# Side-chain preferences of a minibinder against a KTSC domain-containing protein

The starting design is a helical minibinder of 81 residues, modelled with its second and third helices lying across the strands of its target, a KTSC domain-containing protein from Alphaproteobacteria.

Target sequence: MKRDYEITRSNWNGIEIEIRWNRNYLVYDDQTHMAHLEVLSVKPDRAPLPITETGYKSHFTHVSTVEGYDSPEAFVEAWLDHASYAPAWREAQSAKAQLSLF

Starting design: LLNLMLKLVKKILEKRTKKIFENSKSTKEMLMNLPSLIDEMDDGVYKYGPKDEDEIAELKEIIHDSNEEAPARVKEIEKNQ

The predicted pose of the binder on its target:
Amino acid sequence: MKRDYEITRSNWNGIEIEIRWNRNYLVYDDQTHMAHLEVLSVKPDRAPLPITETGYKSHFTHVSTVEGYDSPEAFVEAWLDHASYAPAWREAQSAKAQLSLF
Amino acid sequence: LLNLMLKLVKKILEKRTKKIFENSKSTKEMLMNLPSLIDEMDDGVYKYGPKDEDEIAELKEIIHDSNEEAPARVKEIEKNQ
């Protein structure tokens, strides 16, 4: 099995992220067509995201979950937007905003 | 320090894949359970591992190489049935 990743960049809420996408990580049959998605914050380096405290997230999912969107970038942006409603994330972002007033 | 982390990653992989094989009822179930393990290992490398990208790449290579042949072998076995 070949490691065939498409690598792209996106900016989500001021954070530049790298998106690595392999649509054919594990191909066994229609139900086991597993893709691999990686999300990494690169500016700021390793900045936390709503889906990861370390700035990196590995995500295996059926290929159709991501390809239902216009692109892997669109999937990731929707995923981050949805996750950003979590109370812990909102509270962390509020604390950062108050510190930046100095 | 990298050598200790490489050994640890190999030991965790060996133990966790053995457990998956023992708990899975079919070859297809084994293939569906391996991605969760890889997710956890990849995330763990960034959480507990080195900061240097070249060292991270070495650790991830072990994680993904050790599982690379299993999916392909299962697919070949199923195709030949």

Along helix 2, binder Pro35 and Ile38 rest on target Phe60, binder Asp39, Asp42 and Asp43 line the target strand running from Tyr56 to Phe60, and binder Tyr46 lies against target Leu40, Arg46 and Tyr56. Along helix 3, binder Lys60 pairs with target Glu38, binder His64 meets target Tyr25, and binder Pro71 touches target Leu26.

All structures and binding effects described here are computed and would need confirming by experiment. Each candidate is made from and compared with the reference, the best design up to that point.

## The Tyr56 to Phe60 strand of the target and its surroundings

There is reason to expect that changing proline 35 to tryptophan and lysine 60 to phenylalanine makes binding much weaker. In the reference, binder Pro35 sits on target Phe60, while binder Lys60 forms a salt bridge with target Glu38 and a hydrogen bond with target Tyr56. The candidate cannot be placed reliably on the target. Tryptophan may be too bulky, and phenylalanine cannot supply lysine's polar contacts, but their effects are not separable.

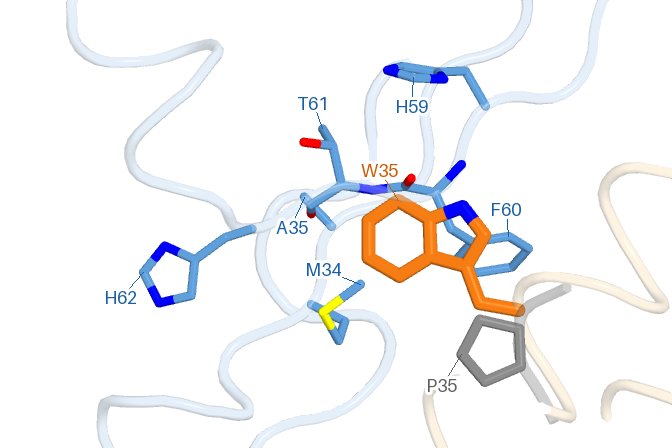
Proline 35 to tryptophan is overlaid on the reference pose near target Met34 and Phe60, with the old side chain gray, the new one orange and target residues blue. Each close-up shows one of several predicted models, with close polar atoms joined by dashes; the text counts only contacts that most of the models share.

Changing aspartate 43 to tryptophan and aspartate 65 to tyrosine yields a binder predicted to grip the target less firmly than the reference. Binder Asp43 pairs with target Lys57 and hydrogen-bonds to the backbone of target Ser58, whereas tryptophan only grazes target Thr54 and Tyr56. Binder Tyr65 gives up a salt bridge to target Arg3 and finds no lasting partner. The lost polar attachment to the strand is a plausible cause.

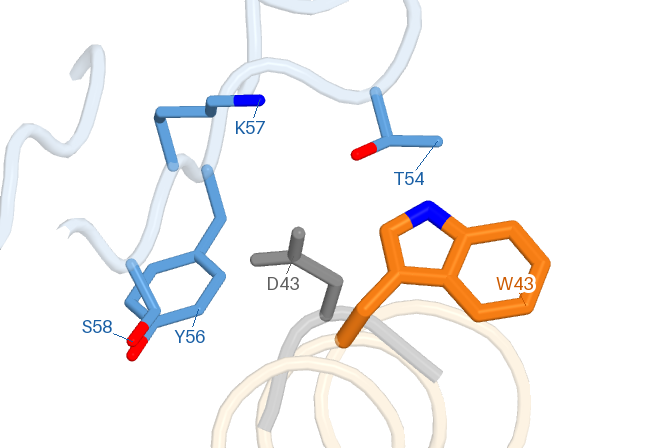
Aspartate 43 to tryptophan is shown with target Thr54, Tyr56, Lys57 and Ser58.

For aspartate 43 to proline with glutamate 68 to glycine, predicted binding is sharply down. No dependable complex emerges. Proline cannot reproduce the bonds from binder Asp43 to target Lys57 and Ser58, while binder Glu68 has only marginal contact with target Met1 and Arg3 to lose. Proline and glycine also tend to destabilize helices, so the binder's fold may suffer.

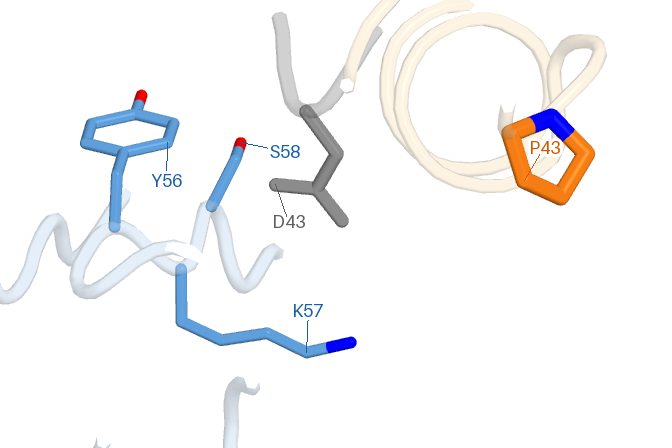
Aspartate 43 to proline is overlaid on the reference pose beside target Tyr56, Lys57 and Ser58.

Relative to the reference, changing isoleucine 38 to methionine and isoleucine 56 to glutamate is expected to give a far poorer binder. Binder Ile38 rests on target Phe60, and binder Ile56 only brushes target Arg46. The candidate's position is uncertain, and these contacts do not explain so large a loss. One possibility is that a charge at position 56 disturbs the binder's own packing.

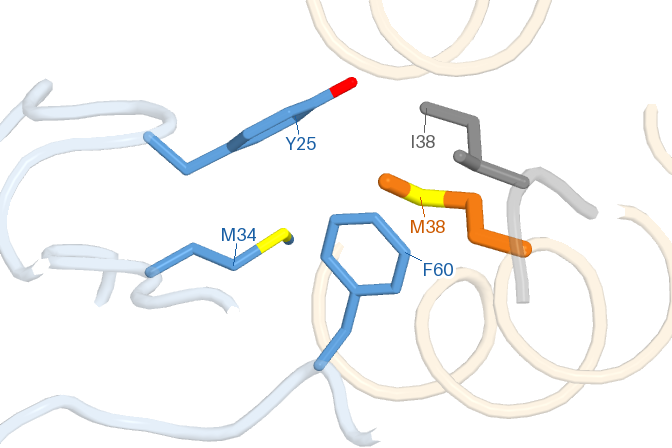
Isoleucine 38 to methionine is shown with target Tyr25, Met34 and Phe60.

Changing aspartate 39 to arginine and isoleucine 56 to serine can be expected to weaken binding greatly. Binder Asp39 hydrogen-bonds to target Ser58 and to the backbone of target His59 and Phe60, a close fit that a long arginine is unlikely to match. Serine also removes hydrophobic bulk from helix 3. Without a trustworthy model of the complex, either replacement could be responsible.

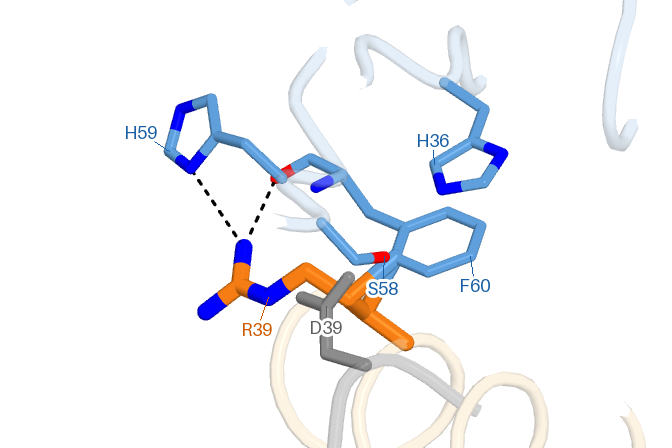
Aspartate 39 to arginine appears beside target His36, Ser58, His59 and Phe60.

## The target's N-terminal loop, strand face and Arg46

Changing histidine 64 to tryptophan and glutamate 68 to tryptophan yields a binder computed to hold the target far less firmly. Binder His64 lies against target Tyr25 and hydrogen-bonds to it. In the candidate, binder Trp64 instead touches target Lys2, and binder Trp68 touches target Met1. Contacts at a chain end, which is often mobile, may be a poor exchange for those with the strand.

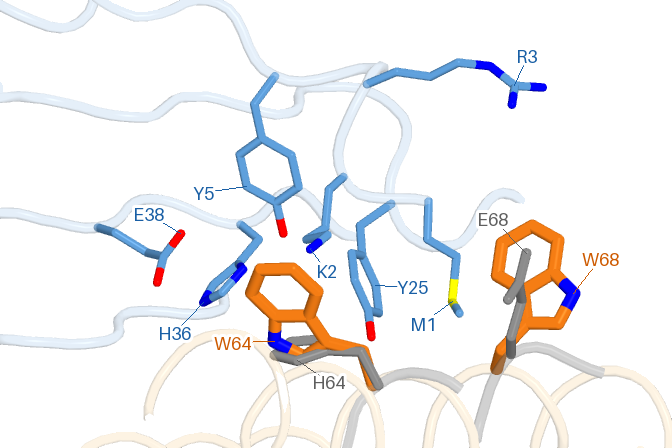
Histidine 64 to tryptophan and glutamate 68 to tryptophan are shown with target Met1, Lys2, Arg3 and Tyr25.

The prediction for aspartate 42 to methionine with aspartate 65 to lysine is that binding goes up. Binder Asp42 hydrogen-bonds to target Ser58 but holds its negative charge close to target Glu38. Methionine removes that clash of charges and lies against target Ser58 and Phe60, which suggests that the site suits a nonpolar side chain. The gain comes even though binder Lys65 scarcely reaches target Arg3, the aspartate's salt-bridge partner, and binder Lys28 loses its bonds to target Asp29 and Gln31. Neither replacement is tested alone, and both carry forward in the new reference.

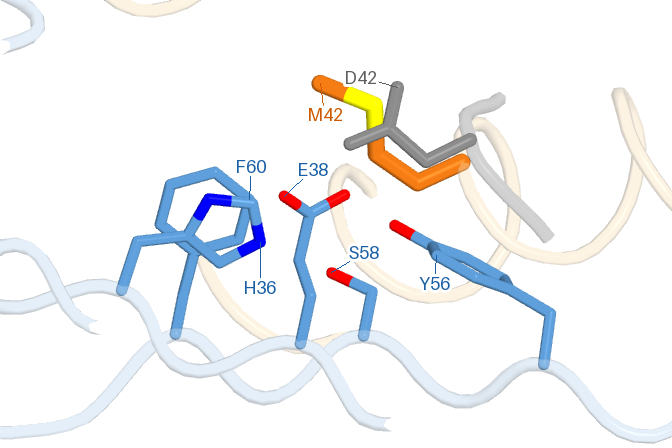
Aspartate 42 to methionine is shown among target Glu38, Tyr56, Ser58 and Phe60.

Relative to this reference, changing leucine 31 to glutamate and lysine 51 to arginine gives a roughly equivalent binder in the prediction. Binder Glu31 loses the leucine's contact with target Thr32. Binder Arg51 leans on target Arg46 but, like lysine, puts one positive charge beside another. Elsewhere, binder Tyr46 gains hydrogen bonds to target Arg20 and Arg46, while binder Glu53 loses its salt bridge to the latter. Gains and losses may cancel, and the reference is retained.

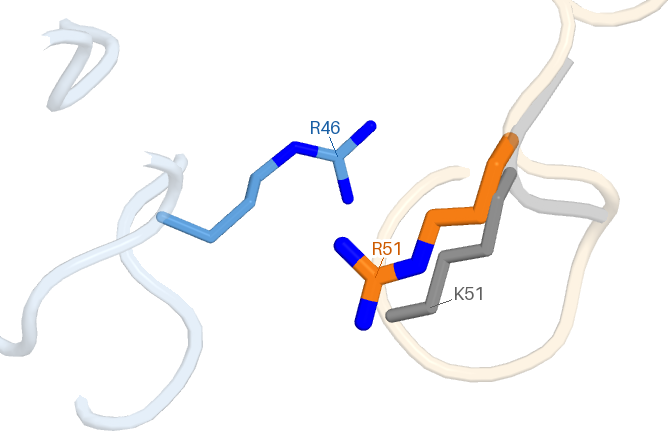
Lysine 51 to arginine appears next to target Arg46.

There is reason to expect weaker binding from aspartate 43 to phenylalanine with histidine 64 to leucine. Binder Phe43 touches target Glu53 and Thr54 in place of the aspartate's bonds to target Lys57 and Ser58. Binder Leu64 stays against target Arg3 and Tyr25, hydrogen-bonds to that tyrosine through its own backbone, and reaches target Phe60. Since position 64 keeps its partners, position 43 seems the likelier source of the loss.

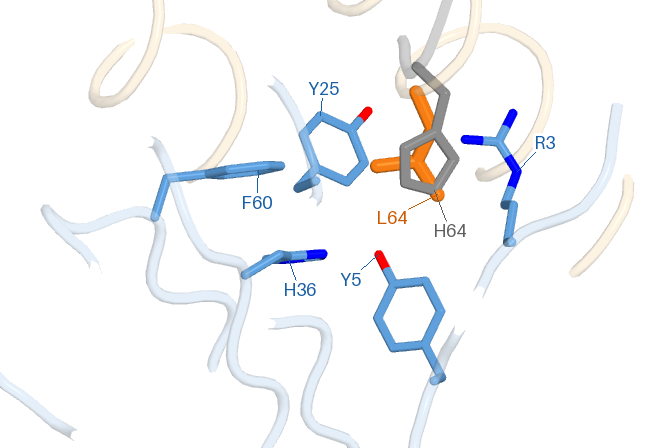
Histidine 64 to leucine is shown with target Arg3, Tyr25 and Phe60.

Changing tyrosine 46 to isoleucine and histidine 64 to glutamine yields a much looser predicted grip. The candidate has no well-defined placement. A short, branched isoleucine probably cannot cover target Leu40, Arg46 and Tyr56 as binder Tyr46 does. Glutamine can form hydrogen bonds, but it lacks the ring that binder His64 sets against target Arg3 and Tyr25.

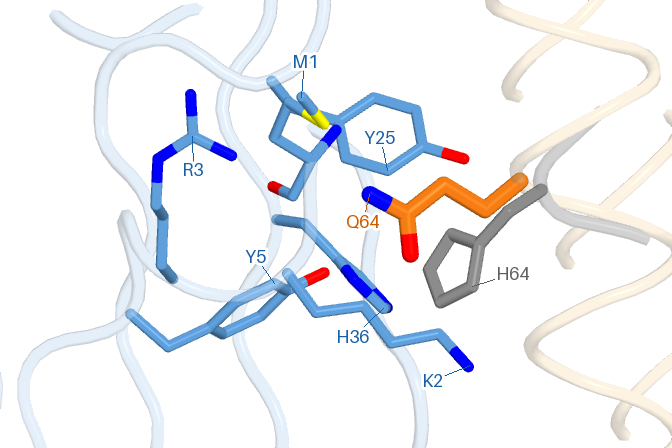
Histidine 64 to glutamine appears near target Arg3, Tyr5, Tyr25 and His36.

With aspartate 39 to leucine and lysine 60 to serine, computed binding falls steeply. The new contacts cannot be read reliably, but the chemistry suggests losses on both helices. The leucine side chain cannot make the hydrogen bonds that tie binder Asp39 to the target strand, and serine has neither the reach nor the charge to pair with target Glu38.

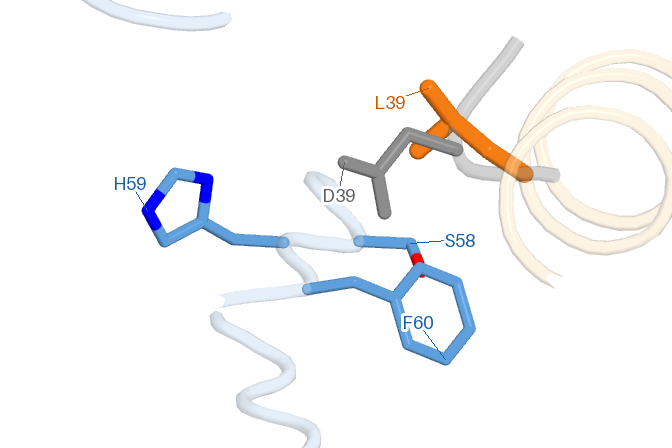
Aspartate 39 to leucine is shown with target Ser58, His59 and Phe60.

Compared with the reference, changing methionine 42 to valine and glutamate 61 to aspartate is predicted to make a poorer binder. Binder Val42 touches target Tyr56 and Ser58 but no longer reaches target Phe60. Binder Asp61 preserves the glutamate's salt bridge with target Arg3, so the shorter reach at position 42 is the more apparent explanation.

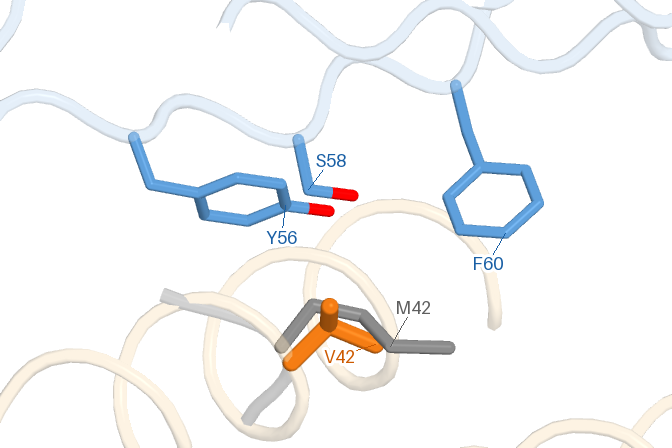
Methionine 42 to valine appears beside target Tyr56, Ser58 and Phe60.

Changing aspartate 39 to threonine and histidine 64 to phenylalanine is expected to make binding weaker. Binder Thr39 keeps a hydrogen bond to target Ser58 but lets go of target His59 and Phe60, and binder Met42 loses its packing on the same strand. Binder Phe64 spreads across target Arg3, Tyr5, Tyr25 and His36 without the histidine's hydrogen bond. The broader packing apparently does not make up for these losses.

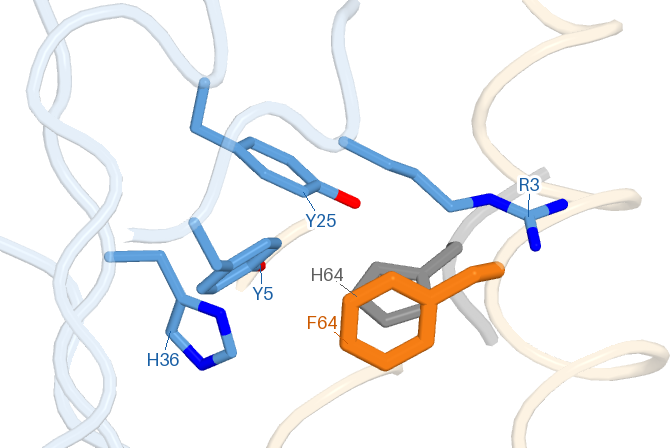
Histidine 64 to phenylalanine is shown among target Arg3, Tyr5, Tyr25 and His36.

## The end of binder helix 2 and the middle of helix 3

Changing aspartate 43 to serine and tyrosine 46 to leucine yields a binder modelled as holding the target much less firmly. Its position on the target is unresolved. Serine cannot form a salt bridge with target Lys57, and leucine lacks the flat aromatic face that binder Tyr46 offers to target Arg46 and Tyr56. Together they may loosen this end of helix 2.

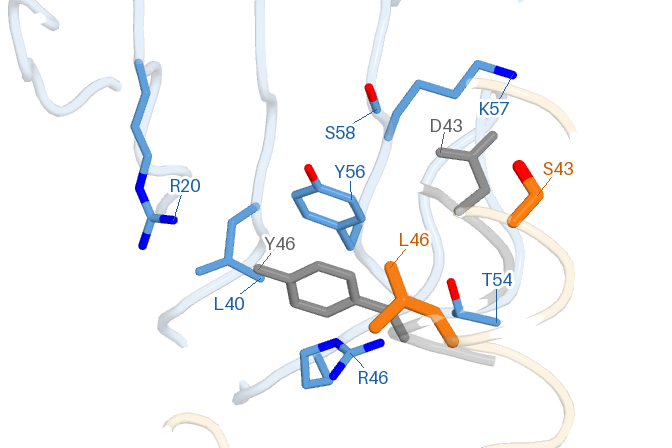
Tyrosine 46 to leucine and aspartate 43 to serine are shown with target Leu40, Arg46, Tyr56, Lys57 and Ser58.

For methionine 42 to alanine with glutamate 68 to glutamine, predicted binding is far down. Binder Ala42 only skims target Tyr56 and Ser58 and does not reach target Phe60, probably leaving the methionine's space unfilled. In the current reference, binder Glu68 forms a salt bridge with target Arg3, whereas neutral glutamine makes no persistent contact. Both losses may contribute.

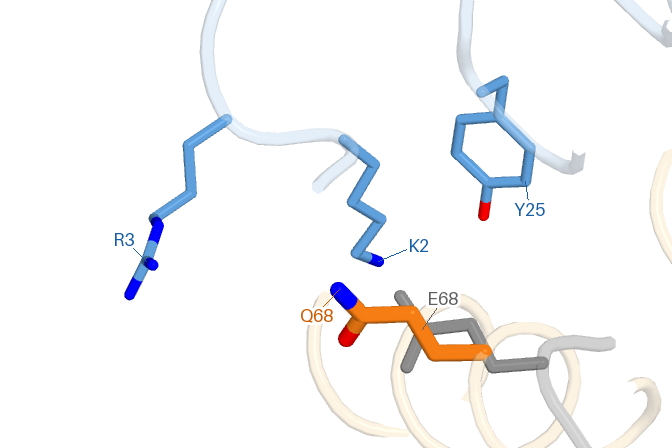
Glutamate 68 to glutamine appears near target Lys2, Arg3 and Tyr25.

Relative to the reference, changing aspartate 39 to threonine and tyrosine 46 to phenylalanine is computed to make a much poorer binder. No reliable bound arrangement is found. Threonine may again miss the backbone of target His59 and Phe60. Phenylalanine removes only a hydroxyl, which might matter, although the reference contacts of binder Tyr46 show no specific role for it.

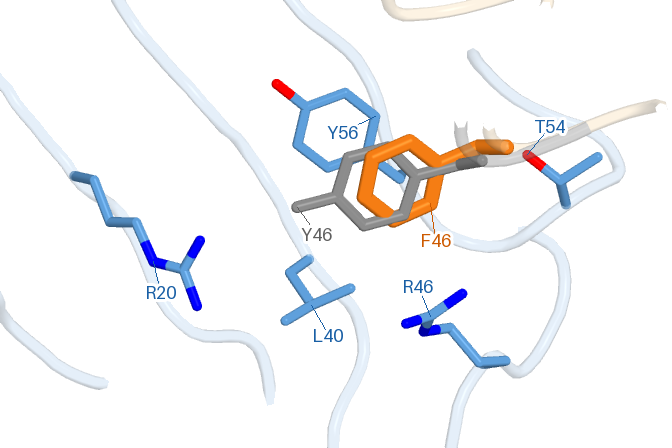
Tyrosine 46 to phenylalanine is shown with target Arg20, Leu40, Arg46 and Tyr56.

There is reason to expect far weaker binding from tyrosine 46 to leucine with histidine 64 to tryptophan. The complex is too uncertain to assign contacts. Leucine removes the ring lying against target Arg46 and Tyr56, and tryptophan may fit poorly beside target Tyr25. Each also appears in an earlier candidate with a large predicted loss, but neither is examined alone.

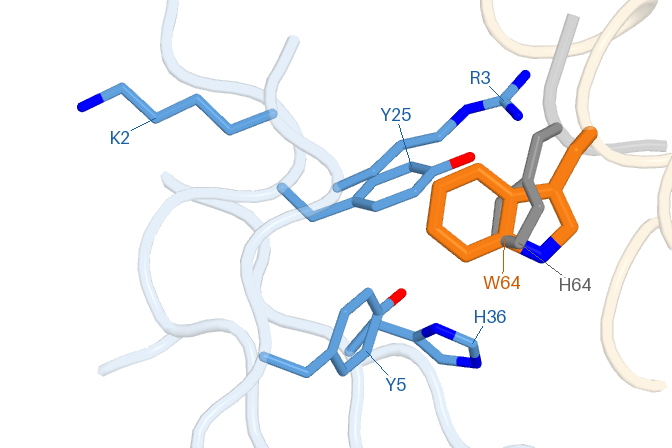
Histidine 64 to tryptophan appears among target Lys2, Arg3, Tyr5, Tyr25 and His36.

## Around target Phe60, Leu26 and Tyr28

Changing leucine 6 to lysine and isoleucine 38 to methionine yields a binder predicted to grip more firmly. Binder position 6, in helix 1, has no stable target contact before or after, and binder Met38 rests on target Phe60 as isoleucine does. The contacts therefore do not explain the gain, though flexible methionine may fit the ring better. The result also suggests that the earlier loss with methionine 38 owes more to the accompanying isoleucine 56 to glutamate. Binder Lys6 and Met38 both enter the reference.

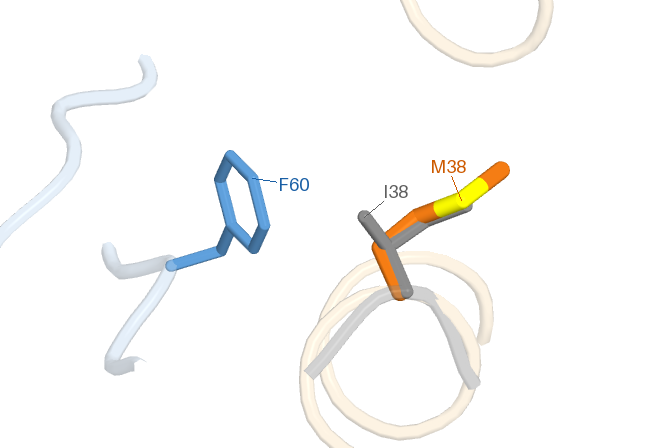
Isoleucine 38 to methionine is shown against target Phe60.

The prediction for aspartate 39 to asparagine with proline 71 to valine is that binding rises. Binder Asn39 retains the hydrogen bonds to target Ser58 and the backbone of target His59 and Phe60, suggesting that this site needs the shape and polarity of aspartate but not its charge. Binder Val71 keeps the proline's contacts with target Leu26 and Tyr28 and may allow a more regular helix. Nearby, binder Asn67 now touches target Met34, binder Glu68 touches target Leu26, and binder Lys75 hydrogen-bonds to target Thr32. The gain belongs to the pair, and both replacements are kept.

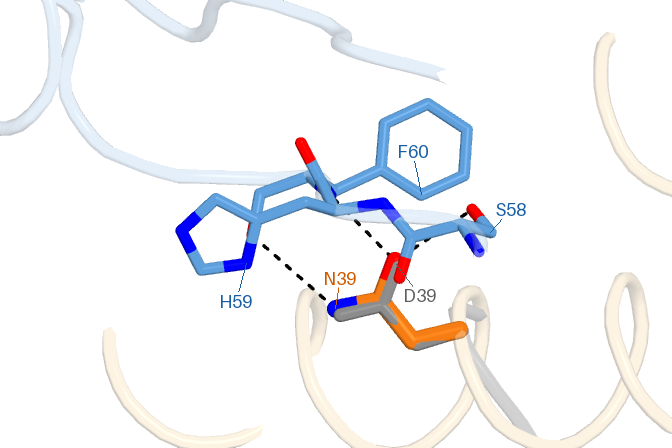
Aspartate 39 to asparagine is shown with target Ser58, His59 and Phe60.

## The interface as a whole

This last candidate is the best overall, with a confidently modelled interface and far better predicted binding than the starting design. It differs from the start at binder Lys6, Met38, Asn39, Met42, Lys65 and Val71.

Final design: LLNLMKKLVKKILEKRTKKIFENSKSTKEMLMNLPSLMNEMMDGVYKYGPKDEDEIAELKEIIHKSNEEAVARVKEIEKNQ

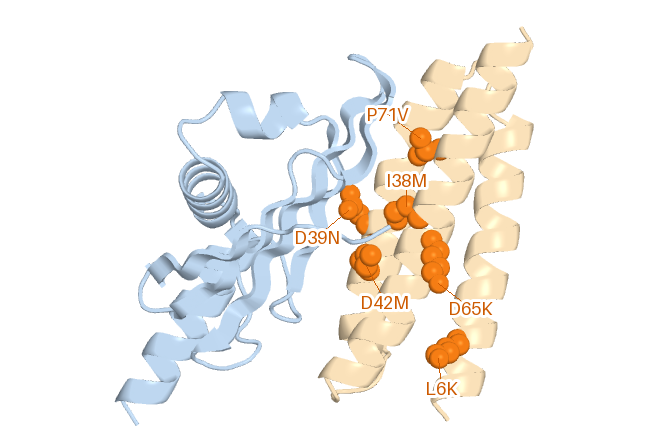
The final complex is shown with the target pale blue, the binder pale orange and the side chains that differ from the start as orange spheres.

Because the replacements come in pairs, the preferences of single positions remain inferences. On binder helix 2, the predictions favor a compact hydrogen-bonding residue at 39, asparagine or aspartate, facing target Ser58 to Phe60. They favor flexible, nonpolar methionines at 38 and 42 around target Phe60, with Pro35 retained beside them. Aspartate suits position 43, opposite target Lys57, and tyrosine suits position 46, against target Arg46 and Tyr56.

On binder helix 3, the predictions favor keeping Lys60 opposite target Glu38, His64 against target Tyr25, and acidic residues at 61 and 68 near target Arg3. A small hydrophobic residue such as valine suits position 71, on target Leu26 and Tyr28, while the starting salt bridge from position 65 appears dispensable.

The predictions weigh against an acidic or very small side chain at binder position 42, tryptophan at 35 or 64, polar substitutes for Ile56, and new proline or glycine within the contacting helices. They consistently disfavor candidates that replace binder Tyr46 or give up the hydrogen bonds from positions 39 and 43 to the target's backbone.